# An antibody Fv against thioredoxin, variant by variant

A glutamate near the end of a helix stood at the centre of this site on thioredoxin from Eubacteriales, and all three heavy-chain CDRs of the starting antibody reached it. Nothing here was measured: the complexes were predicted, and each effect on binding was judged from the computed interface.

Target sequence: MKISVTAKNYPQEVLHSEISVLVEFFAAWCAKCAMMESVVDELSEGYDGKVKICQIDIDKNKALAAEFGVGIVPTFVLFKKGKPVSAAGGILSRKVLEDMIKE

Starting design: VH: QVQLVESGGGVVQPGRSLRLSCAASGFDISQYAMHWVRQAPGKGLEWVAVIYRINDQKYSVDSVKGRFTISRDNSKNTLFLQMNSLRAEDTAVYYCAKLFLLGDDEETAPVWGQGTTVTVSS VL: QSVLTQPPSVSAAPGQKVTISCSGSSSNIGDNDVSWYQQLPGTAPKLLIYDDDERPSGIPDRFSGSKSGTSTTLGITGLQTGDEADYYCGTLDSSRNRMVFGGGTKLTVL

Structure prediction before any mutation:
């Protein structure tokens, strides 16, 4: 299940999460983000309960996007114990995202 | 107890280098964008540089671009400012800070250190 | 050159009220949370207001913040001689991808 994150729920959903969190920074106008939708949906189903999948719309959450210094969309960031441990941007294969999750 | 403590300031000649350190306690700097802000004698606050959480993306004010580099060591919970090719106009008190506010709680509120003084003079 | 505009000074007598304005643009005050800082002589800036109008613990309710459009205001009531300081507004500027500050306002309590 994908969770939409804003400044209000970021501490609960990402910072204080008990499990790893894969965060996608995206924008509604982003064609590459649209191309990634099915892969993200599959990961959300396949890792339910093991990894939390969160999405941040950079246009609706400008403070969050600025706070993280997001330069391109999509950008994927893996968080463990509230810490960003790896990041990658652009079109990524399912394999690359799974390798990020497993690290 | 949330705290930031700067060190490494001093008196140096123009063209020399200094490295400032900022030790953080009570929070994990890897979870926040971290900043350097300076204040020249008798002047206002000037933002200097930021290091972001994602891929340690960095930005700095134009007057120091190419000369100053912000960095951090998350394992030591310490922020750095490497200052090269120092000029007289870089004379200031330098503060490290957690300046962005995310969420509604005080743990995410801005935090400043007490500052370290850099004097660049012949 | 400060991106945010504040009056350079204000003054009032003990017990009175004063307001300090801070003007910016849509890319800073308009889009982002504003903080206010007090800087007593010879000290580091201290947070007074965050998230436009919230007070951290230990800041008395005589300090208040408000925002309208691209402007924000710090209000101080019941002025005390210990309130004499420089006051700065600050916020993120999304178009510059950095923090921006006002030029500061010197409050004199007479």
């Amino acid at each position: 299940m994908k969770i939409s994150v804003t400044a209000k729920n970021y501490p609960q959903e990402v910072l204080h999460s008990e499990i790893s969190v894969l965060v996608e920074f995206f924008a509604a106008w982003c064609a590459k983000c649209a191309m990634m939708e099915s892969v993200v949906d599959e990961l959300s189903e396949g890792y339910d309960g093991k990894v939390k999948i969160c999405q941040i719309d950079i246009d609706k959450n400008k403070a969050l996007a600025a706070e993280f210094g997001v330069g391109i969309v999509p950008t994927f960031v893996l968080f463990k114990k509230g810490k960003p441990v790896s990041a990658a941007g652009g079109i990524l294969s399912r394999k690359v995202l799974e390798d990020m999750i497993k690290e | 107890q949330v705290q930031l403590v700067e060190s490494g300031g001093g008196v140096v000649q123009p063209g020399r280098s200094l490295r400032l350190s900022c030790a953080a306690s009570g929070f994990d700097i890897s979870q926040y964008a971290m900043h350097w802000v300076r204040q020249a004698p008798g002047k206002g606050l000037e933002w200097v540089a930021v290091i972001y959480r994602i891929n340690d993306q960095k930005y700095s004010v134009d007057s120091v671009k190419g000369r100053f580099t912000i960095s951090r060591d998350n394992s030591k919970n310490t922020l750095f400012l490497q200052m090269n090719s120092l000029r007289a106009e870089d004379t200031a008190v330098y503060y490290c800070a957690k300046l962005f506010l995310l969420g509604d709680d005080e743990e995410t509120a801005p935090v400043w250190g007490q500052g370290t003084t850099v004097t660049v003079s012949s | 050159q400060s991106v945010l505009t504040q009056p350079p000074s204000v003054s009032a007598a003990p017990g009175q009220k004063v307001t300090i304005s801070c003007s910016g643009s849509s890319s800073n005050i308009g889009d982002n949370d504003v903080s206010w800082y007090q800087q007593l002589p010879g000290t580091a800036p201290k947070l007074l207001i965050y998230d436009d109008d919230e007070r951290p613990s230990g800041i008395p309710d005589r300090f208040s913040g408000s925002k309208s459009g691209t402007s924000t205001t710090l209000g101080i009531t019941g002025l005390q001689t210990g309130d004499e300081a420089d006051y700065y507004c600050g916020t993120l500027d999304s178009s510059r991808n950095r923090m921006v500050f006002g030029g500061g306002t010197k409050l004199t309590v007479l």

Numbering is sequential along each chain and follows no antibody scheme. That glutamate, target Glu67, lay against heavy-chain Tyr52, Phe100 and Leu102 and hydrogen-bonded to the backbone of heavy-chain Ala33. Beside it, CDR-H2 covered target Phe68, while heavy-chain Asp28 and light-chain Asp31 formed salt bridges with target Lys83 and Lys62, respectively.

## 1. Heavy-chain Y52R + L102Q, light-chain L92F

Relative to the start, heavy-chain Y52R + L102Q with light-chain L92F made the predicted interaction stronger. In CDR-H2, Arg52 hydrogen-bonded to the backbone of target Ala66, where tyrosine had only packed. In CDR-L3, Phe92 extended leucine's contact with target Ala66 to Ala63, whereas Gln102 in CDR-H3 gave up most of the packing against target Tyr10, Leu64 and Glu67. No substitution could be credited alone, and all three were carried forward.

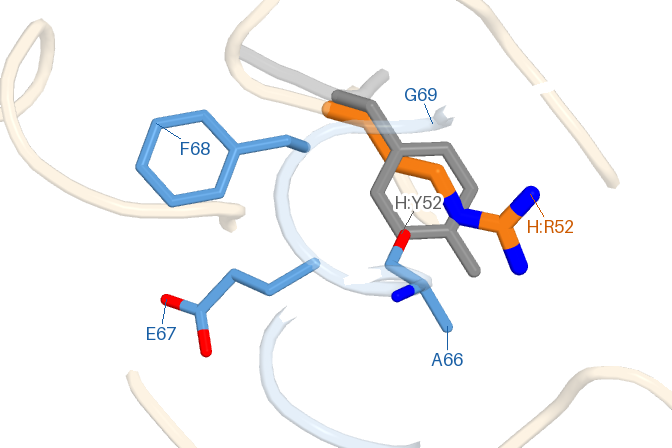
Heavy-chain Y52R beside target Ala66 to Gly69, with the old side chain gray, the new one orange and target residues blue. In every panel, a dashed line is a polar contact in that particular model; a bond that most other predictions lack is treated as absent in the text.

## 2. Heavy-chain D28E

Once heavy-chain D28E was introduced, the modelled interaction persisted essentially unaltered. Either acid at this CDR-H1 position lay against target Lys83 and formed the salt bridge, the flexible lysine presumably accommodating the extra methylene. Asp28 stayed.

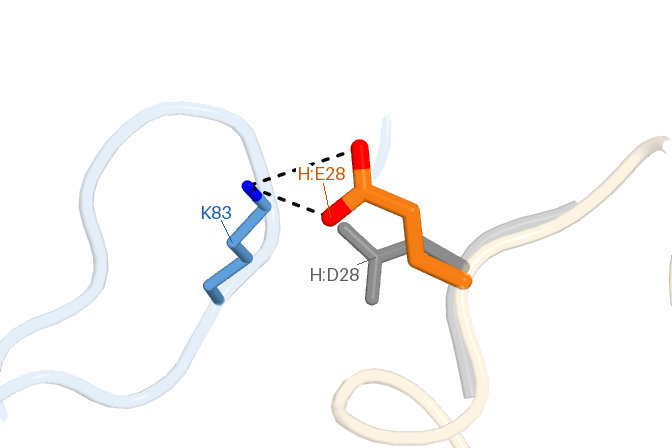
Heavy-chain D28E beside target Lys83.

## 3. Heavy-chain Q57R, light-chain N32R + D51E

For heavy-chain Q57R with light-chain N32R + D51E, the computed call was far worse than the best design so far. Gln57 had hydrogen-bonded to the backbone of target Gly69, Asn32 had grazed target Lys62 and Ala63, and Asp51 had paired with target Lys8. The variant could not be placed reliably, so a lost hydrogen bond or repulsion near Lys62 remained conjecture.

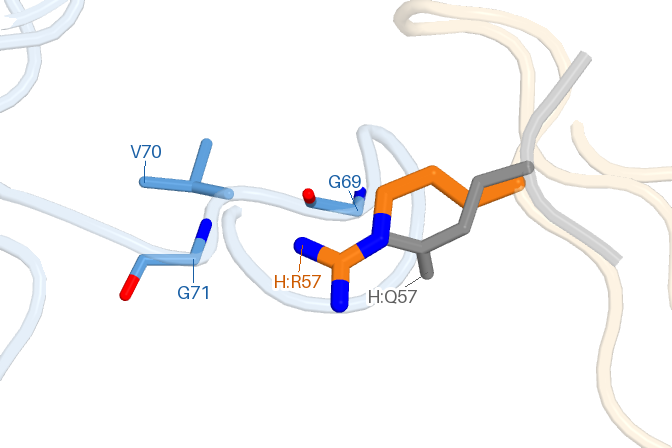
Heavy-chain Q57R, laid onto the earlier design's pose, beside target Gly69, Val70 and Gly71.

## 4. Heavy-chain R52Y + I54L + F100Q

Introducing heavy-chain R52Y + I54L + F100Q gave a steep decline in predicted binding. Arg52 had bonded to target Ala66, Ile54 had fitted against target Phe68 and Val77, and Phe100 had covered target Glu67. No trustworthy complex emerged to show what replaced these contacts. Since the starting design had docked with Tyr52, that reversion seemed unlikely to be the whole cause.

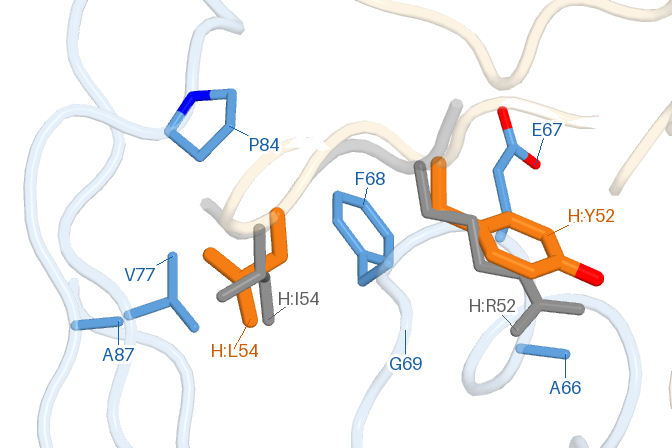
Heavy-chain I54L and R52Y with target Ala66 to Gly69, Val77, Pro84 and Ala87.

## 5. Heavy-chain D28Y + Q102R + E107S

Carrying heavy-chain D28Y + Q102R + E107S, the binder was predicted to be severely impaired against the best design so far. It lost the acids that had engaged target Lys83 and His16, and gained an arginine where Gln102 had brushed target Ala7 and Leu64. Added positive charge might suit this lysine-bordered site poorly, but the docking was too uncertain to tell.

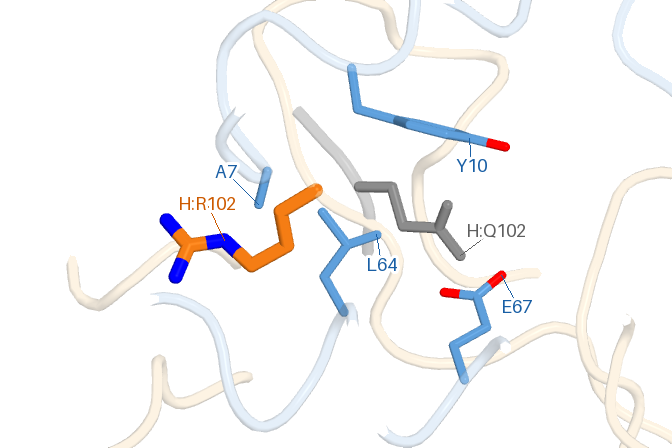
Heavy-chain Q102R with target Ala7, Tyr10, Leu64 and Glu67.

## 6. Heavy-chain Q102F

Predicted binding after heavy-chain Q102F was about the same. The ring packed against target Tyr10, Pro11, Leu64 and Glu67, a surface glutamine had hardly reached. However, heavy-chain Asp104 lost its salt bridge to target Lys8, and the hydrogen bond to target His16 passed from heavy-chain Glu107 to Asp105. Gains and losses may have cancelled, and Gln102 stayed.

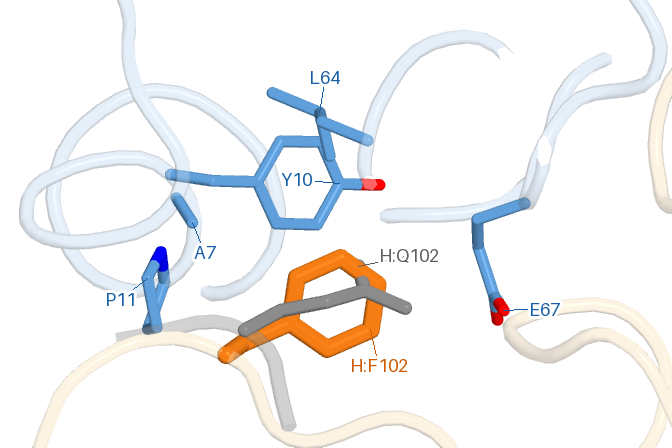
Heavy-chain Q102F with target Ala7, Tyr10, Pro11, Leu64 and Glu67.

## 7. Heavy-chain A33K

Relative to the best design so far, heavy-chain A33K made the predicted interaction much weaker. This CDR-H1 alanine had sat directly against target Glu67, bonding to it through the backbone. Lysine offered a complementary charge, yet yielded no dependable binding geometry. Most likely there was no room for so long a side chain.

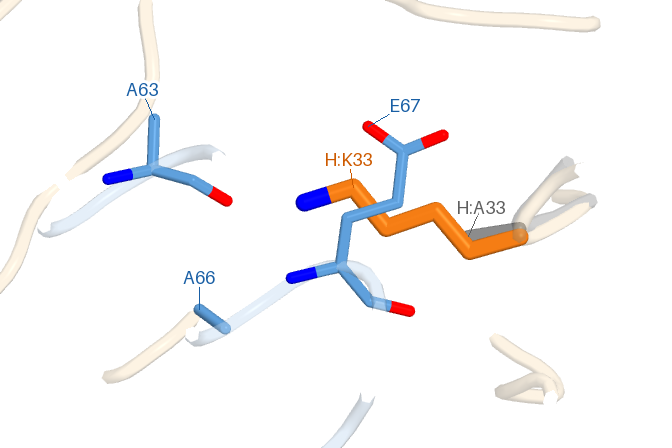
Heavy-chain A33K, laid onto the earlier design's pose, beside target Ala63, Ala66 and Glu67.

## 8. Heavy-chain L101P

Once heavy-chain L101P was introduced, the modelled interaction strengthened. Leucine had made no consistent contact, and proline only grazed target Ala7. Nearby, heavy-chain Phe100 gained packing on Ala7, and heavy-chain His35 replaced Ala33 as a hydrogen-bond partner of target Glu67, although heavy-chain Asp104 let go of target Lys8. Proline restricts the backbone, so it may have helped by shaping CDR-H3. It was carried forward.

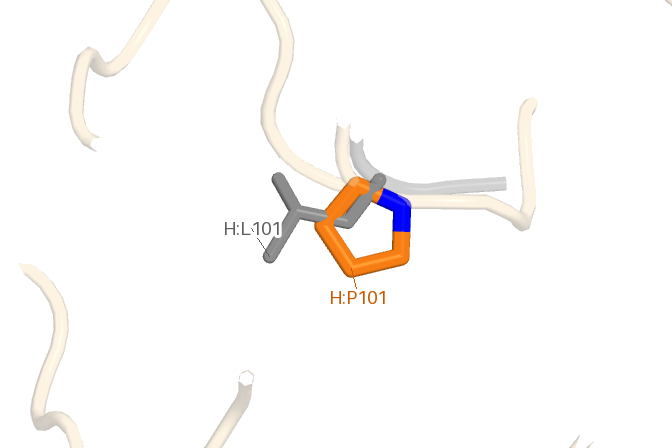
Heavy-chain L101P, with no target residue close enough to be drawn.

## 9. Heavy-chain D104P

For heavy-chain D104P, the computed call was no real difference. Asp104 by now had no stable partner, and proline rested against target Lys8, but heavy-chain Phe100 lost its packing on target Ala7 and Leu64. This looked like an even trade within CDR-H3, and Asp104 stayed.

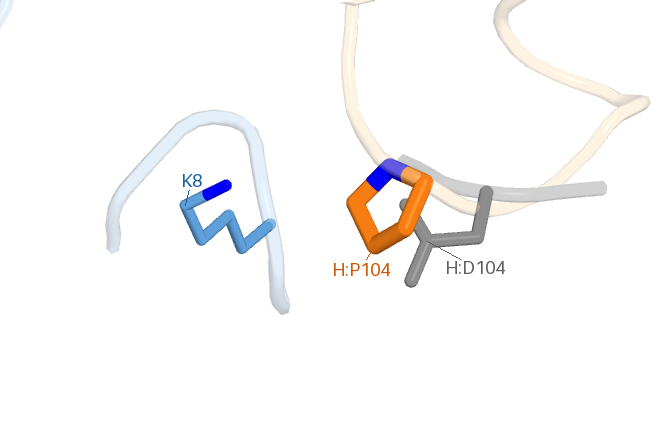
Heavy-chain D104P beside target Lys8.

## 10. Heavy-chain R52W

Introducing heavy-chain R52W brought a large decline in expected binding. Arginine had lain along target Glu67 and Gly69 while bonding to the Ala66 backbone. With tryptophan the antibody found no convincing position, perhaps because a broad, rigid indole could not follow the same path.

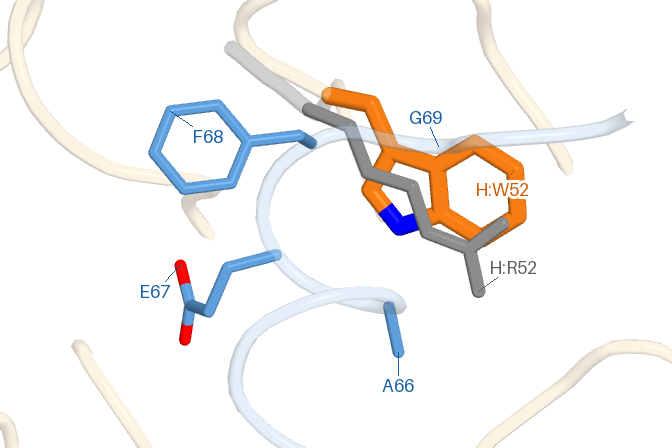
Heavy-chain R52W beside target Ala66, Glu67, Phe68 and Gly69.

## 11. Heavy-chain Q57L

Carrying heavy-chain Q57L, the binder was greatly impaired in predicted binding relative to the best design so far. Leucine at this CDR-H2 position still touched target Gly69 but could not make glutamine's hydrogen bond to its backbone. That pointed to the amide as the important feature, though heavy-chain Phe100 also lost some packing.

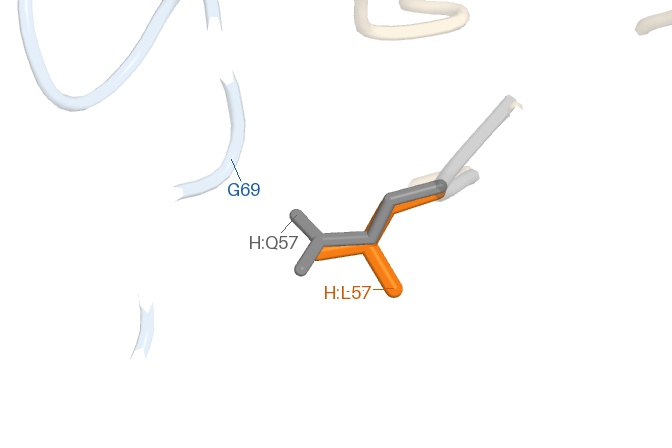
Heavy-chain Q57L beside target Gly69.

## 12. Heavy-chain D104W

Computed binding after heavy-chain D104W was weaker. Where aspartate had made no lasting contact, tryptophan bonded to the backbone of target Ala7 and spread over Tyr10, Pro11 and Leu64. Heavy-chain Phe100 meanwhile lost target Ala7 and Ala63, and heavy-chain His35 lost target Glu67. The indole may have displaced its neighbours, but the contacts did not clearly explain the decline.

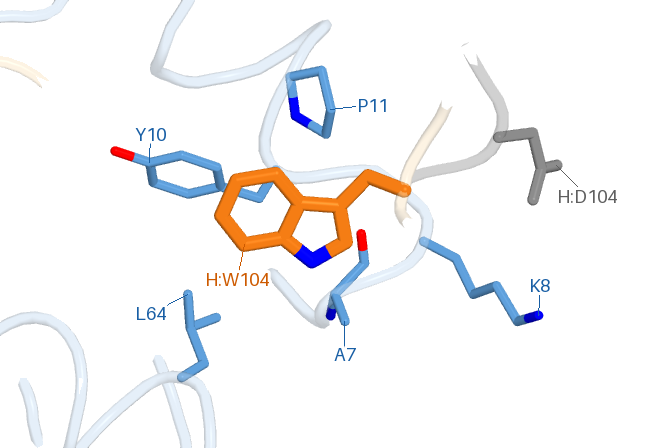
Heavy-chain D104W with target Ala7, Lys8, Tyr10, Pro11 and Leu64.

## 13. Heavy-chain R52K + R53Q + E107S

Relative to the best design so far, heavy-chain R52K + R53Q + E107S made the predicted interaction neither stronger nor weaker. Lys52 preserved arginine's bond to the target Ala66 backbone. Gln53 remained on target Phe68 but lacked Arg53's hydrogen bonds to target Tyr10 and Glu67, and Ser107, like the glutamate, only skimmed target His16. Arg53 thus appeared replaceable, at least in this company. None of the three was kept.

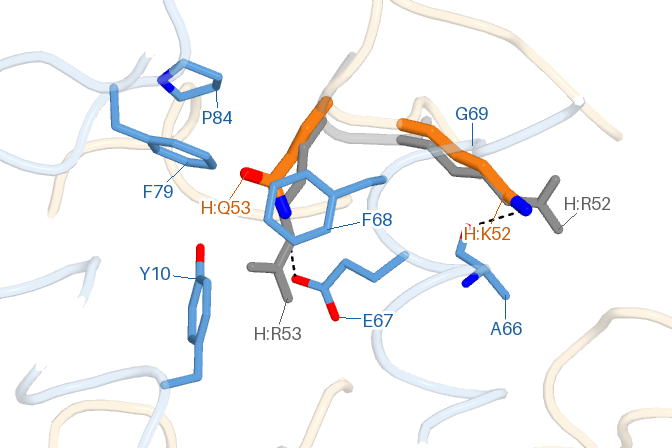
Heavy-chain R52K and R53Q with target Tyr10, Ala66 to Gly69, Phe79 and Pro84.

## 14. Heavy-chain Q57Y

Once heavy-chain Q57Y was introduced, the modelled interaction weakened sharply. Tyrosine kept neither the hydrogen bond nor the packing at target Gly69, and found no steady alternative. Taken with the leucine variant, this suggested that the position needed a polar group at about glutamine's reach.

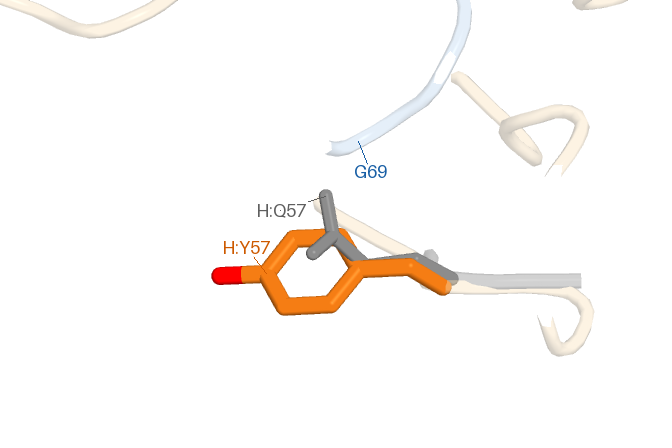
Heavy-chain Q57Y beside target Gly69.

## 15. Heavy-chain Y32W + F100R + Q102L

For heavy-chain Y32W + F100R + Q102L, the computed call was worse. Trp32 in CDR-H1 sat more fully on target Leu15 than tyrosine had, and Leu102 added target Leu64 to glutamine's contact with Tyr10. Arg100, however, lost phenylalanine's packing on target Ala7 and Leu64 and lay against Glu67 without forming a salt bridge. Losing the ring was a plausible cause, though it was not tested alone.

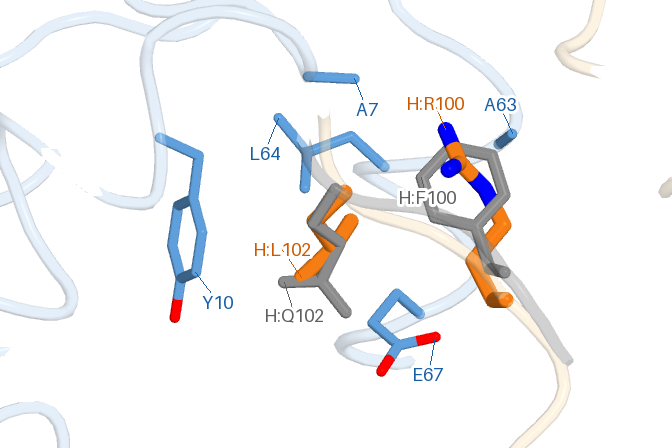
Heavy-chain F100R and Q102L with target Ala7, Tyr10, Ala63, Leu64 and Glu67.

## 16. Heavy-chain R53V

Predicted binding after heavy-chain R53V was much stronger. Valine gave up arginine's hydrogen bond to target Tyr10, kept the backbone bond to Glu67 and the packing on Phe68, and added Pro84. Heavy-chain Phe100 now reached Tyr10, and heavy-chain Ala33 took back the Glu67 bond from His35. A compact, nonpolar side chain probably suited this hydrophobic patch better than a long, charged one, and it was kept.

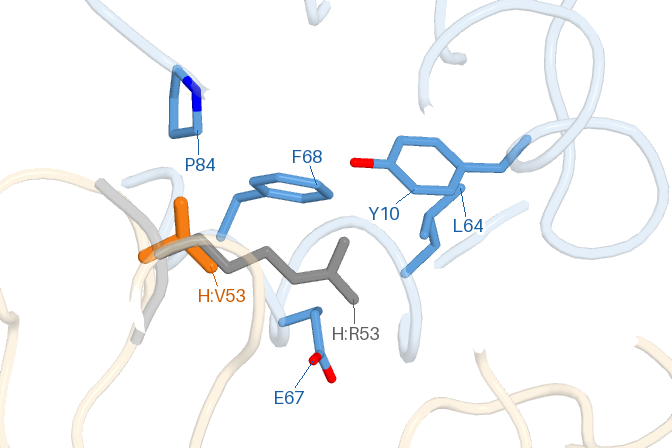
Heavy-chain R53V with target Tyr10, Leu64, Glu67, Phe68 and Pro84.

## The final design and what the target wants

The last variant was the best overall, with far better predicted binding than the start and a confidently modelled interface. It carried heavy-chain Y52R + R53V + L101P + L102Q and light-chain L92F.

Final design: VH: QVQLVESGGGVVQPGRSLRLSCAASGFDISQYAMHWVRQAPGKGLEWVAVIRVINDQKYSVDSVKGRFTISRDNSKNTLFLQMNSLRAEDTAVYYCAKLFPQGDDEETAPVWGQGTTVTVSS VL: QSVLTQPPSVSAAPGQKVTISCSGSSSNIGDNDVSWYQQLPGTAPKLLIYDDDERPSGIPDRFSGSKSGTSTTLGITGLQTGDEADYYCGTFDSSRNRMVFGGGTKLTVL

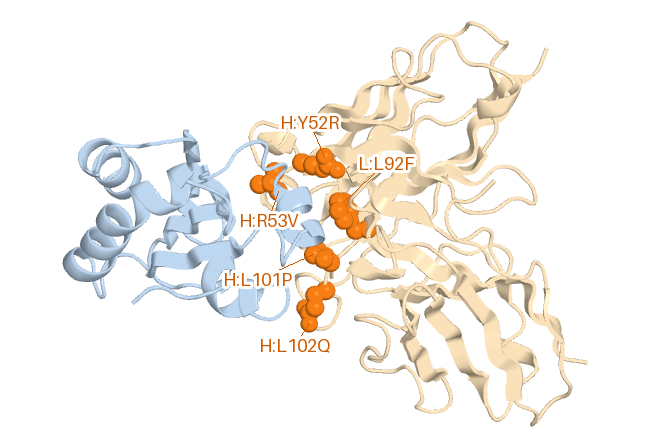
The whole final complex, with the target pale blue, the binder pale orange and side chains that differ from the start as orange spheres.

The predictions favored a CDR-H2 that hydrogen-bonded to the target backbone from Ala66 to Gly69. On the heavy chain, that meant a long, flexible donor at 52 (arginine, or possibly lysine) and glutamine at 57. Between them, Val53 and Ile54 supplied backbone bonds and laid branched, nonpolar side chains on target Phe68, Val77 and Pro84.

Around target Glu67, the models favored a small heavy-chain residue at 33, probably a ring at 100, and proline at 101. Light-chain Phe92 covered the same target helix, and acids at the rim met target Lys8, Lys62 and Lys83.

The changes to avoid were, on the heavy chain, lysine at 33, tryptophan at 52 and any of the tested replacements for Gln57. Extra aromatic packing from heavy-chain 102 or 104 brought no predicted gain, and at 104 a loss: fit along the target backbone appeared to matter more than added contact.